The target was a head-tail joining protein from a viral metagenome.

Target sequence: MSIIHPSMLGRLAAFYPSTVCIEQRTEVQDPVTGEVTYTWAALLGHDALAGSVAPNGGVEVRQPDQTYVVSNYTISLAGSYPMIDETMEAVVGTVRYDILLVQRDSHGITTRLLVRTVT

Starting minibinder sequence: QLEEIMDYLAEPFLYSEMPDADEAFEEFLDDFIDAFAAQNPDLTPEEVAELKRAFRRQLPAVKRLRAALRRLRRHQ

Folding the sequences together gives this model.
């Protein structure tokens, strides 16, 4: 249950300094060769989200295979975004980030993404 | 619980580069509580006033944290 009125969420979003684009990966198979390639495109309605990027000092994120990957940044978004998941990437300016974990608060105020840069 | 809610609300303020961020955030908090009260008519005017006082008591610490974070960003 969100405790923040939708009109106030827009007011809160105005404080954030960055614009975040969430991209979804899709597979494209060449009909002639059968080769599969991947394309990235903005998730509908998620191409210009208000947010911030902040270093988090290194947070270990457990992967499905029981290994750990380190997140170096947290991206915070104003509001609840149930369509975002860990298969997607975030783009802020010229920097691309893998989304390692999506964290949602129970009040519907923020969505936090534990991310690392794509290199 | 009130401190947790404040932490979520303050996060955008902490990272904001708005020149009037302190004053804008104070105004936002009052309006947030008024909007919350409008959706919760069982709250008395005295309870609403106490909520505003409770959030205001946390402002000095939040403003100090923002100032510290801005100093660190300037040295990056």
């Amino acid at each position: 249950m969100s405790i923040i009125h939708p009109s106030m969420l827009g007011r809160l979003a105005a404080f954030y300094p960055s614009t975040v684009c969430i991209e979804q990966r899709t597979e494209v198979q060449d009909p002639v060769t059968g080769e599969v390639t991947y394309t990235w495109a903005a998730l509908l309605g998620h191409d210009a989200l208000a947010g911030s990027v902040a270093p988090n000092g290194g947070v270990e994120v457990r992967q499905p295979d029981q290994t750990y990957v380190v997140s170096n940044y947290t991206i915070s978004l104003a509001g609840s975004y149930p369509m975002i998941d860990e298969t997607m990437e975030a783009v802020v300016g010229t920097v691309r980030y893998d989304i390692l974990l999506v964290q949602r608060d129970s009040h519907g105020i923020t969505t936090r993404l534990l991310v690392r840069t794509v290199t | 619980q009130l401190e947790e809610i404040m932490d979520y609300l303050a996060e955008p303020f902490l990272y904001s580069e708005m020149p009037d961020a302190d004053e804008a955030f104070e105004e936002f908090l009052d309006d947030f509580i008024d909007a919350f009260a409008a959706q919760n008519p069982d709250l008395t005017p005295e309870e609403v006033a106490e909520l505003k006082r409770a959030f205001r008591r946390q402002l000095p610490a939040v403003k100090r944290l923002r100032a510290a974070l801005r100093r660190l960003r300037r040295h990056q």

All structures were computed, and the effect of each mutation was inferred from these predictions rather than measured.

The first trial made L9→P in the binder's first helix, where the leucine lay against target I109. Upon this mutation, the complex was predicted to form far less readily, and the variant could not be placed on the target with confidence. Proline probably removed a useful hydrophobic contact and, lacking a backbone NH, may also have distorted the helix.

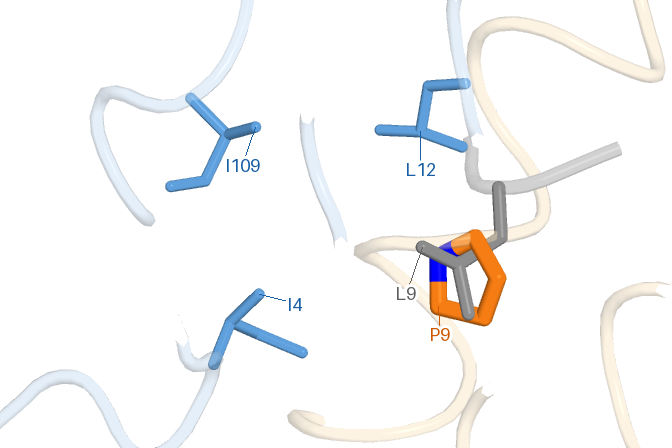
L9→P near target I4, L12 and I109, with the old side chain in gray, the new one in orange and target residues in blue. These views use one predicted model apiece and draw its polar contacts as dashes; the text follows the consensus of the predictions, so the two can differ.

The next trial made A35→Y in the second helix, where the alanine only grazed target H5 and M8. When it was introduced into the parent, still the starting design, predicted binding improved. The tyrosine rested against both residues, suggesting that its ring covered surface a methyl group could hardly reach. This variant became the parent.

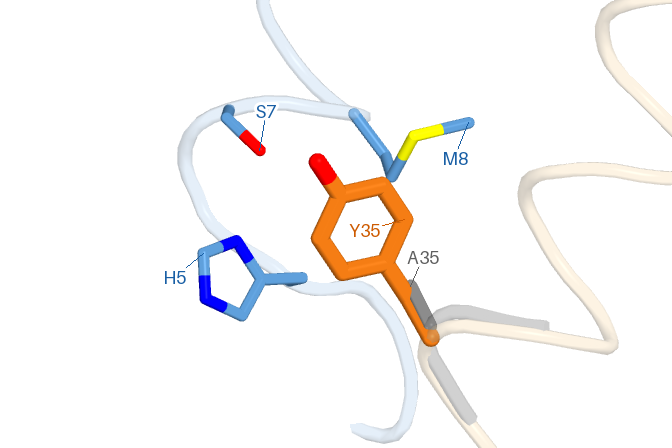
A35→Y with target H5, S7 and M8.

Y15→D replaced a first-helix tyrosine that lay over target strand residues S52 and A54. Predicted binding after this mutation was much weaker. The aspartate touched S52 and hydrogen-bonded to it, but no longer reached A54. The new bond apparently could not make up for losing a broad ring over these small side chains.

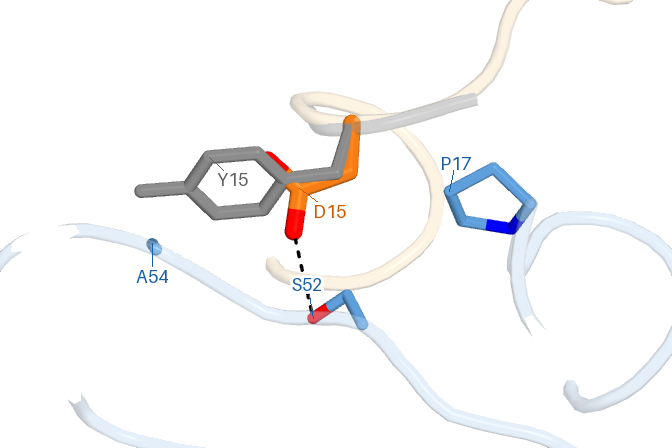
Y15→D with target P17, S52 and A54.

F25→M altered a second-helix residue that pressed against target F15. With methionine there, the modelled complex formed far less readily. The new side chain had no consistent contact with the target, although binder Y8, F13 and Y15 picked up target T110, L12 and P17, respectively. A flexible chain was probably a poor substitute for the contact between aromatic rings.

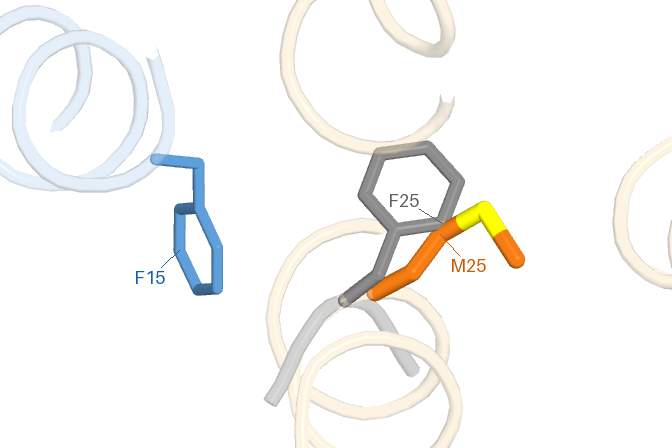
F25→M with target F15.

A38→E placed a charge at a second-helix position that had no lasting contact with the target. When it was introduced into the parent, predicted binding was essentially unchanged. The glutamate also stayed clear of the target, which likely explained the tolerance. The parent was retained.

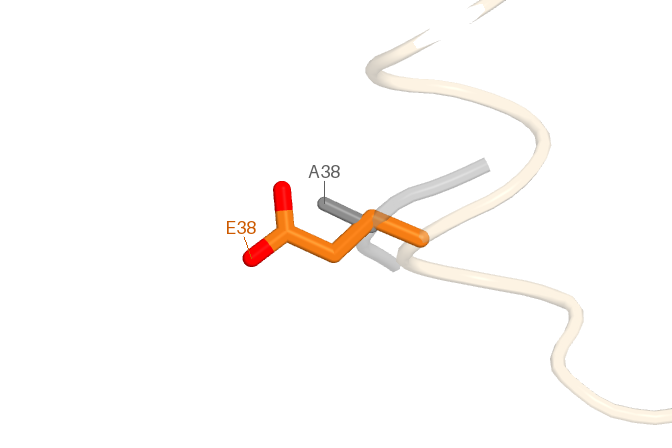
A38→E, with no target residue close enough to be drawn.

F28→L changed the second-helix residue that sat against M8, R11 and L12 of the target's helix. Computed binding after the mutation was weaker. Leucine kept the same neighbors, while binder A21 gained target F15 and binder Y35 gained target I3. The identity of the contacts therefore did not explain the decline, though the smaller side chain may have filled the site less completely.

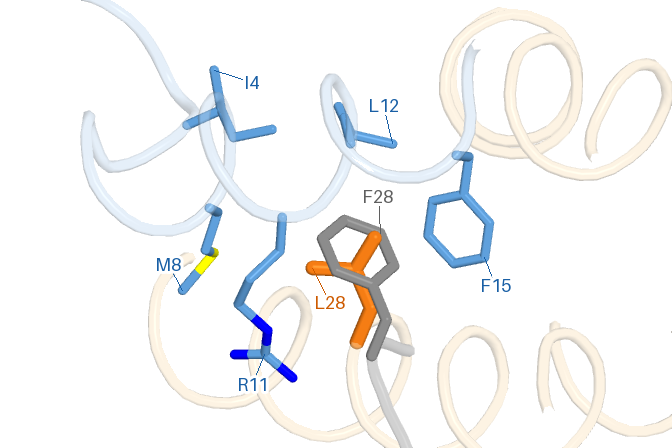
F28→L with target I4, M8, R11, L12 and F15.

E11→Q neutralized a first-helix glutamate that hydrogen-bonded to target S76 and formed a salt bridge with target R112. Upon this change, the complex was expected to form less readily. Glutamine only brushed target Y16, S76 and R112, and binder Y8 lost its own contact with R112. Since the two side chains are similar in size, the negative charge was probably what mattered, both pairing with the arginine and holding it near the binder.

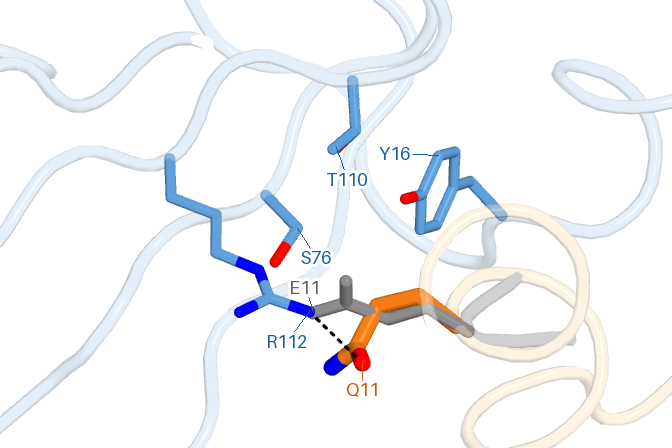
E11→Q with target Y16, S76, T110 and R112.

Y8→F removed the hydroxyl from a first-helix tyrosine in contact with target D105, H107, I109 and R112. Introduced into the parent, it weakened predicted binding. Phenylalanine touched the same residues, so the contacts offered no clear explanation. A bulky ring with no polar tip may have been less well suited to this partly charged patch.

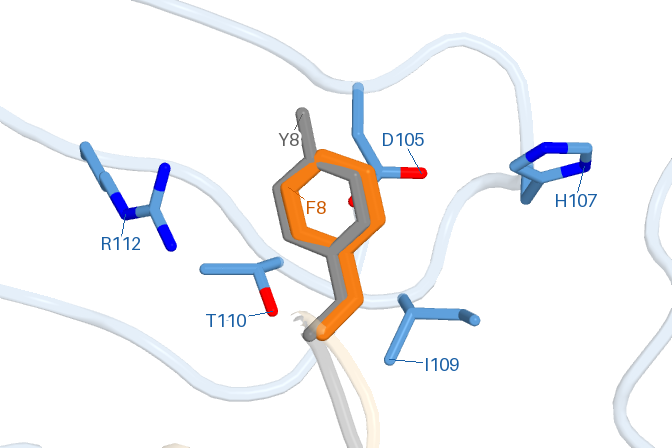
Y8→F with target D105, H107, I109, T110 and R112.

M18→W enlarged a residue in the loop between the binder's first two helices, where methionine touched target F15. Predicted binding afterward was about the same. Tryptophan kept that contact and extended to target A14, but the added surface brought no evident benefit, perhaps because it lay at the rim of the interface. The mutation was not carried forward.

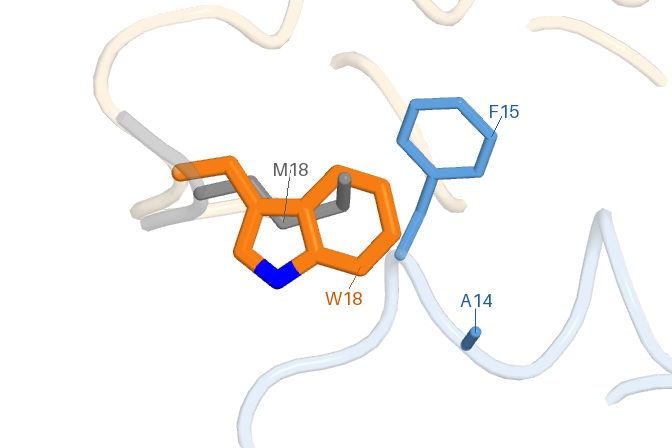
M18→W with target A14 and F15.

L9→Q returned to the first-helix leucine beside target I109. Upon this mutation, the modelled complex formed far less readily, and no reliable binding arrangement emerged. Glutamine is well accommodated in helices, so backbone distortion could not readily account for both this result and the proline one. The likelier common cause was loss of the leucine's nonpolar side chain.

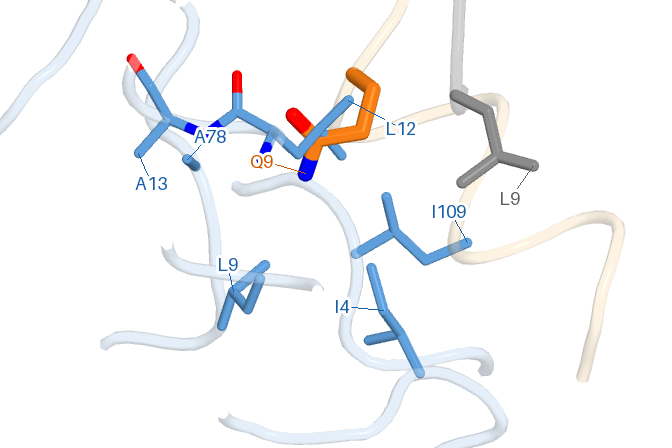
L9→Q laid onto the parent's pose, with target I4, L9, L12, A13, A78 and I109.

I5→V shortened a first-helix residue that contacted target I3 and H107. When it was introduced into the parent, computed binding was largely unaffected. Valine reached both residues, suggesting that a branched hydrophobic side chain sufficed without the extra carbon. The parent kept its isoleucine.

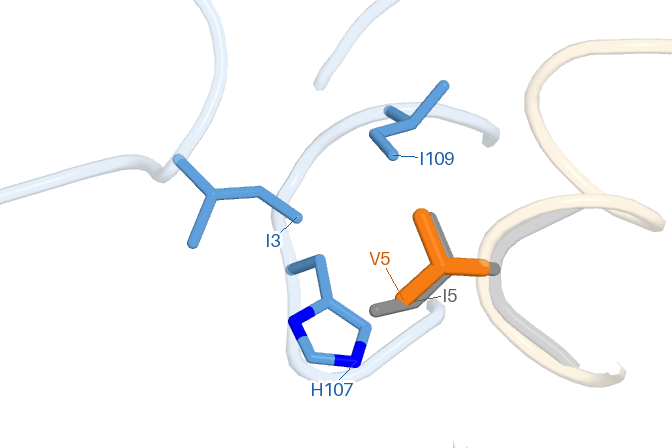
I5→V with target I3, H107 and I109.

Y15→T put a small, branched residue in place of the tyrosine covering target S52 and A54. Predicted binding after the change was much weaker. Threonine made no persistent contact with the target. Binder S16 also lost its hydrogen bond to the backbone of target F15, while binder Y35 gained one to target S7. Together with the aspartate result, this suggested that short polar side chains could not cover the strand surface as the ring did.

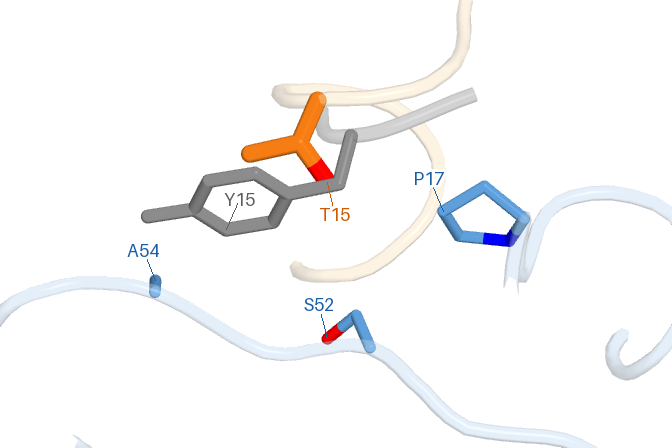
Y15→T with target P17, S52 and A54.

P12→A replaced a proline within the first helix that nestled against target L12, F15 and Y16. With alanine there, the complex was predicted to form far less readily. The new residue kept target L12 and Y16 but lost F15, and the surrounding contacts shifted. Binder Y8 and L9 lost target I109, and binder F13 lost target F15, whereas binder I5, L9 and M18 gained target I109, L12 and A14, respectively. Although alanine usually favors a helix, the proline probably supplied both a close-fitting ring and a local backbone shape that positioned its neighbors.

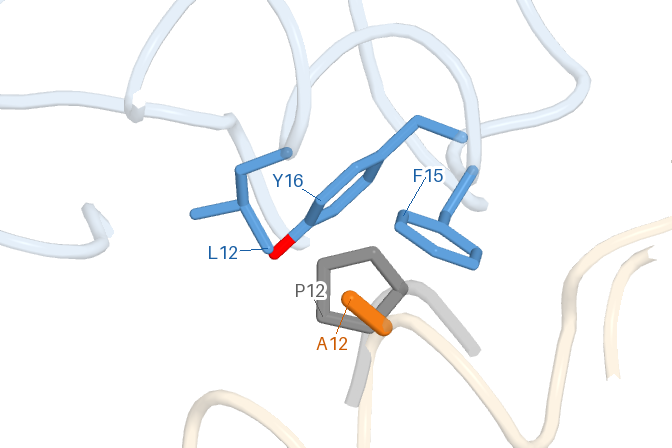
P12→A with target L12, F15 and Y16.

Y8→L substituted an aliphatic residue for the first-helix tyrosine that met target D105, H107, I109 and R112. When it was introduced into the parent, predicted binding improved. Leucine retained only D105 and I109, so the gain did not come from additional contacts. Given that phenylalanine had lowered predicted binding, neither removing the hydroxyl nor adding hydrophobicity was explanation enough. A compact, branched side chain may simply have fitted beside I109 better than either ring. This variant, carrying A35→Y/Y8→L, became the parent.

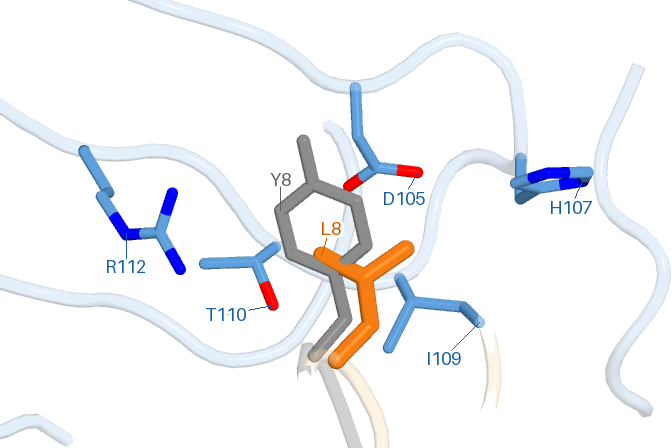
Y8→L with target D105, H107, I109, T110 and R112.

Q1→S changed the binder's N-terminal residue, which did not engage the target. Modelled binding after the mutation was about the same. Serine was likewise out of contact, as might be expected for an exchange of polar residues at a free chain end. The parent was retained.

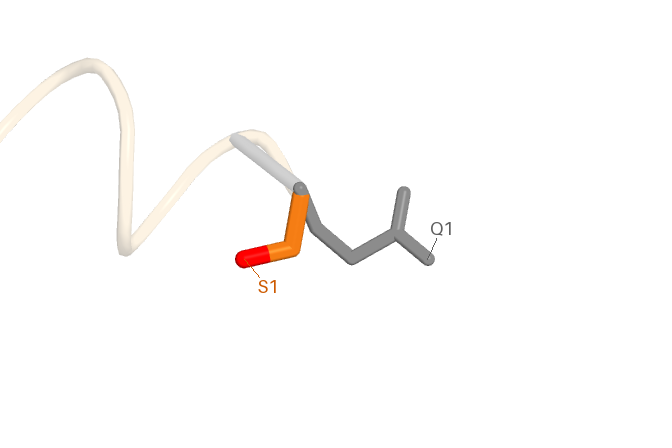
Q1→S, with no target residue near enough to appear.

F25→L revisited the second-helix phenylalanine that lay against target F15. Upon this mutation, the complex was expected to form far less readily. Leucine made only glancing contact with F15, and a new contact between binder A21 and that residue did not compensate. With methionine and leucine giving similar results, hydrophobicity alone appeared insufficient, and the size and flat shape of the ring were probably needed.

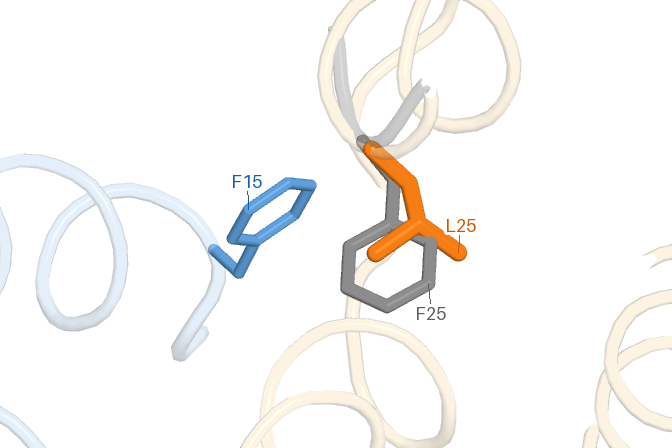
F25→L with target F15.

E17→Q removed the charge from a residue in the connecting loop that lightly touched target F15. Introduced into the parent, it left predicted binding essentially unchanged. Glutamine lay against target P17. Unlike binder E11, this glutamate had no salt bridge to the target to lose, which probably made its charge dispensable. The mutation was not kept.

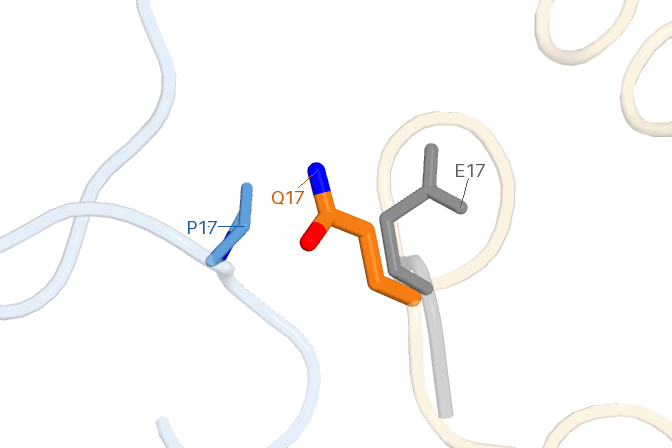
E17→Q with target P17.

E4→D shortened an acidic residue early in the first helix that just reached target H107. Computed binding afterward was about the same. Aspartate made no stable contact with the target, suggesting that the original contact had contributed little. The parent again stayed as it was.

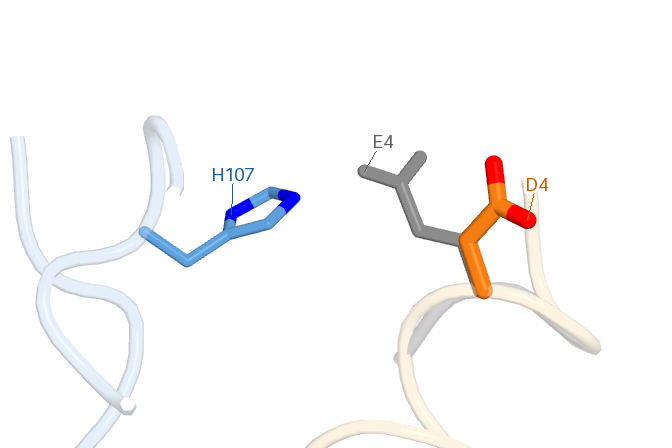
E4→D with target H107.

M18→F placed an aromatic ring at the loop position where methionine touched target F15. Upon this mutation, the modelled complex formed about as readily. Phenylalanine maintained the contact, although binder S16 lost its hydrogen bond to the backbone of target F15. As with tryptophan, a ring offered no net advantage, and the position appeared to accept large hydrophobic residues of several shapes. This mutation was not adopted.

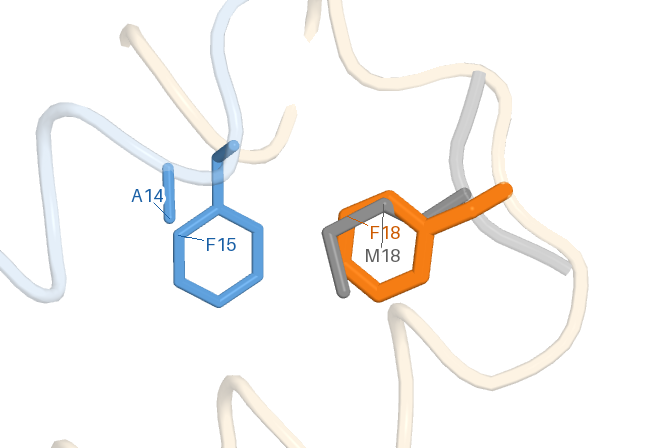
M18→F with target A14 and F15.

The best design overall carried Y8→L/A35→Y. Its interface was predicted with confidence, and its predicted binding was far stronger than that of the starting design.

Final sequence: QLEEIMDLLAEPFLYSEMPDADEAFEEFLDDFIDYFAAQNPDLTPEEVAELKRAFRRQLPAVKRLRAALRRLRRHQ

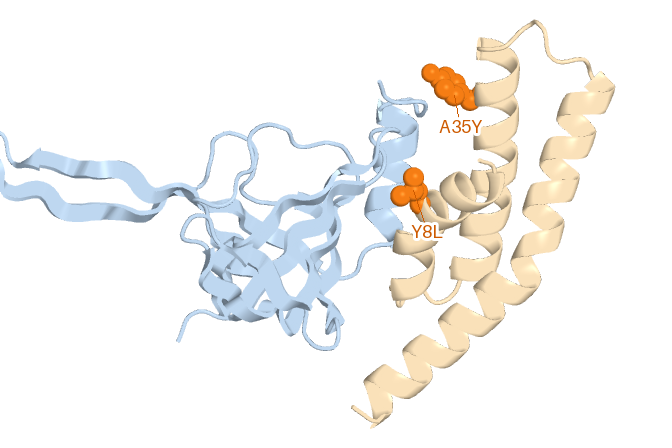
The whole final complex, with the target in pale blue, the binder in pale orange and the side chains that differ from the start as orange spheres.

Taken together, the predictions favored a binder that enclosed the target's helical M8, R11, L12 and F15 with closely fitting, mostly nonpolar side chains. Target F15 was a focal point, contacted by binder P12, F13, S16, M18, A24 and F25. Among the residues tried, proline was preferred at binder position 12 and phenylalanine at 25 and 28. Tyrosine at 35 extended this surface over target I4, H5 and M8 in the final model. Binder F32, against target I4 and M8, and binder D31, in a salt bridge with target R11, were never varied, nor were F13, S16 and A24, so their importance remained untested.

Along the first helix, the predictions favored leucines at binder positions 8 and 9 beside target I109, a glutamate at 11 to pair with target R112 and S76, and a tyrosine at 15 over target S52 and A54. They disfavored proline or glutamine at 9, alanine at 12, short polar residues at 15 and aliphatic residues at 25 most strongly, followed by loss of the charge at 11, leucine at 28 and phenylalanine at 8. Binder positions 1, 4, 5, 17, 18 and 38 tolerated the substitutions tried without a predicted gain. Side-chain shape and a well-placed charge appeared to matter more than touching additional target residues.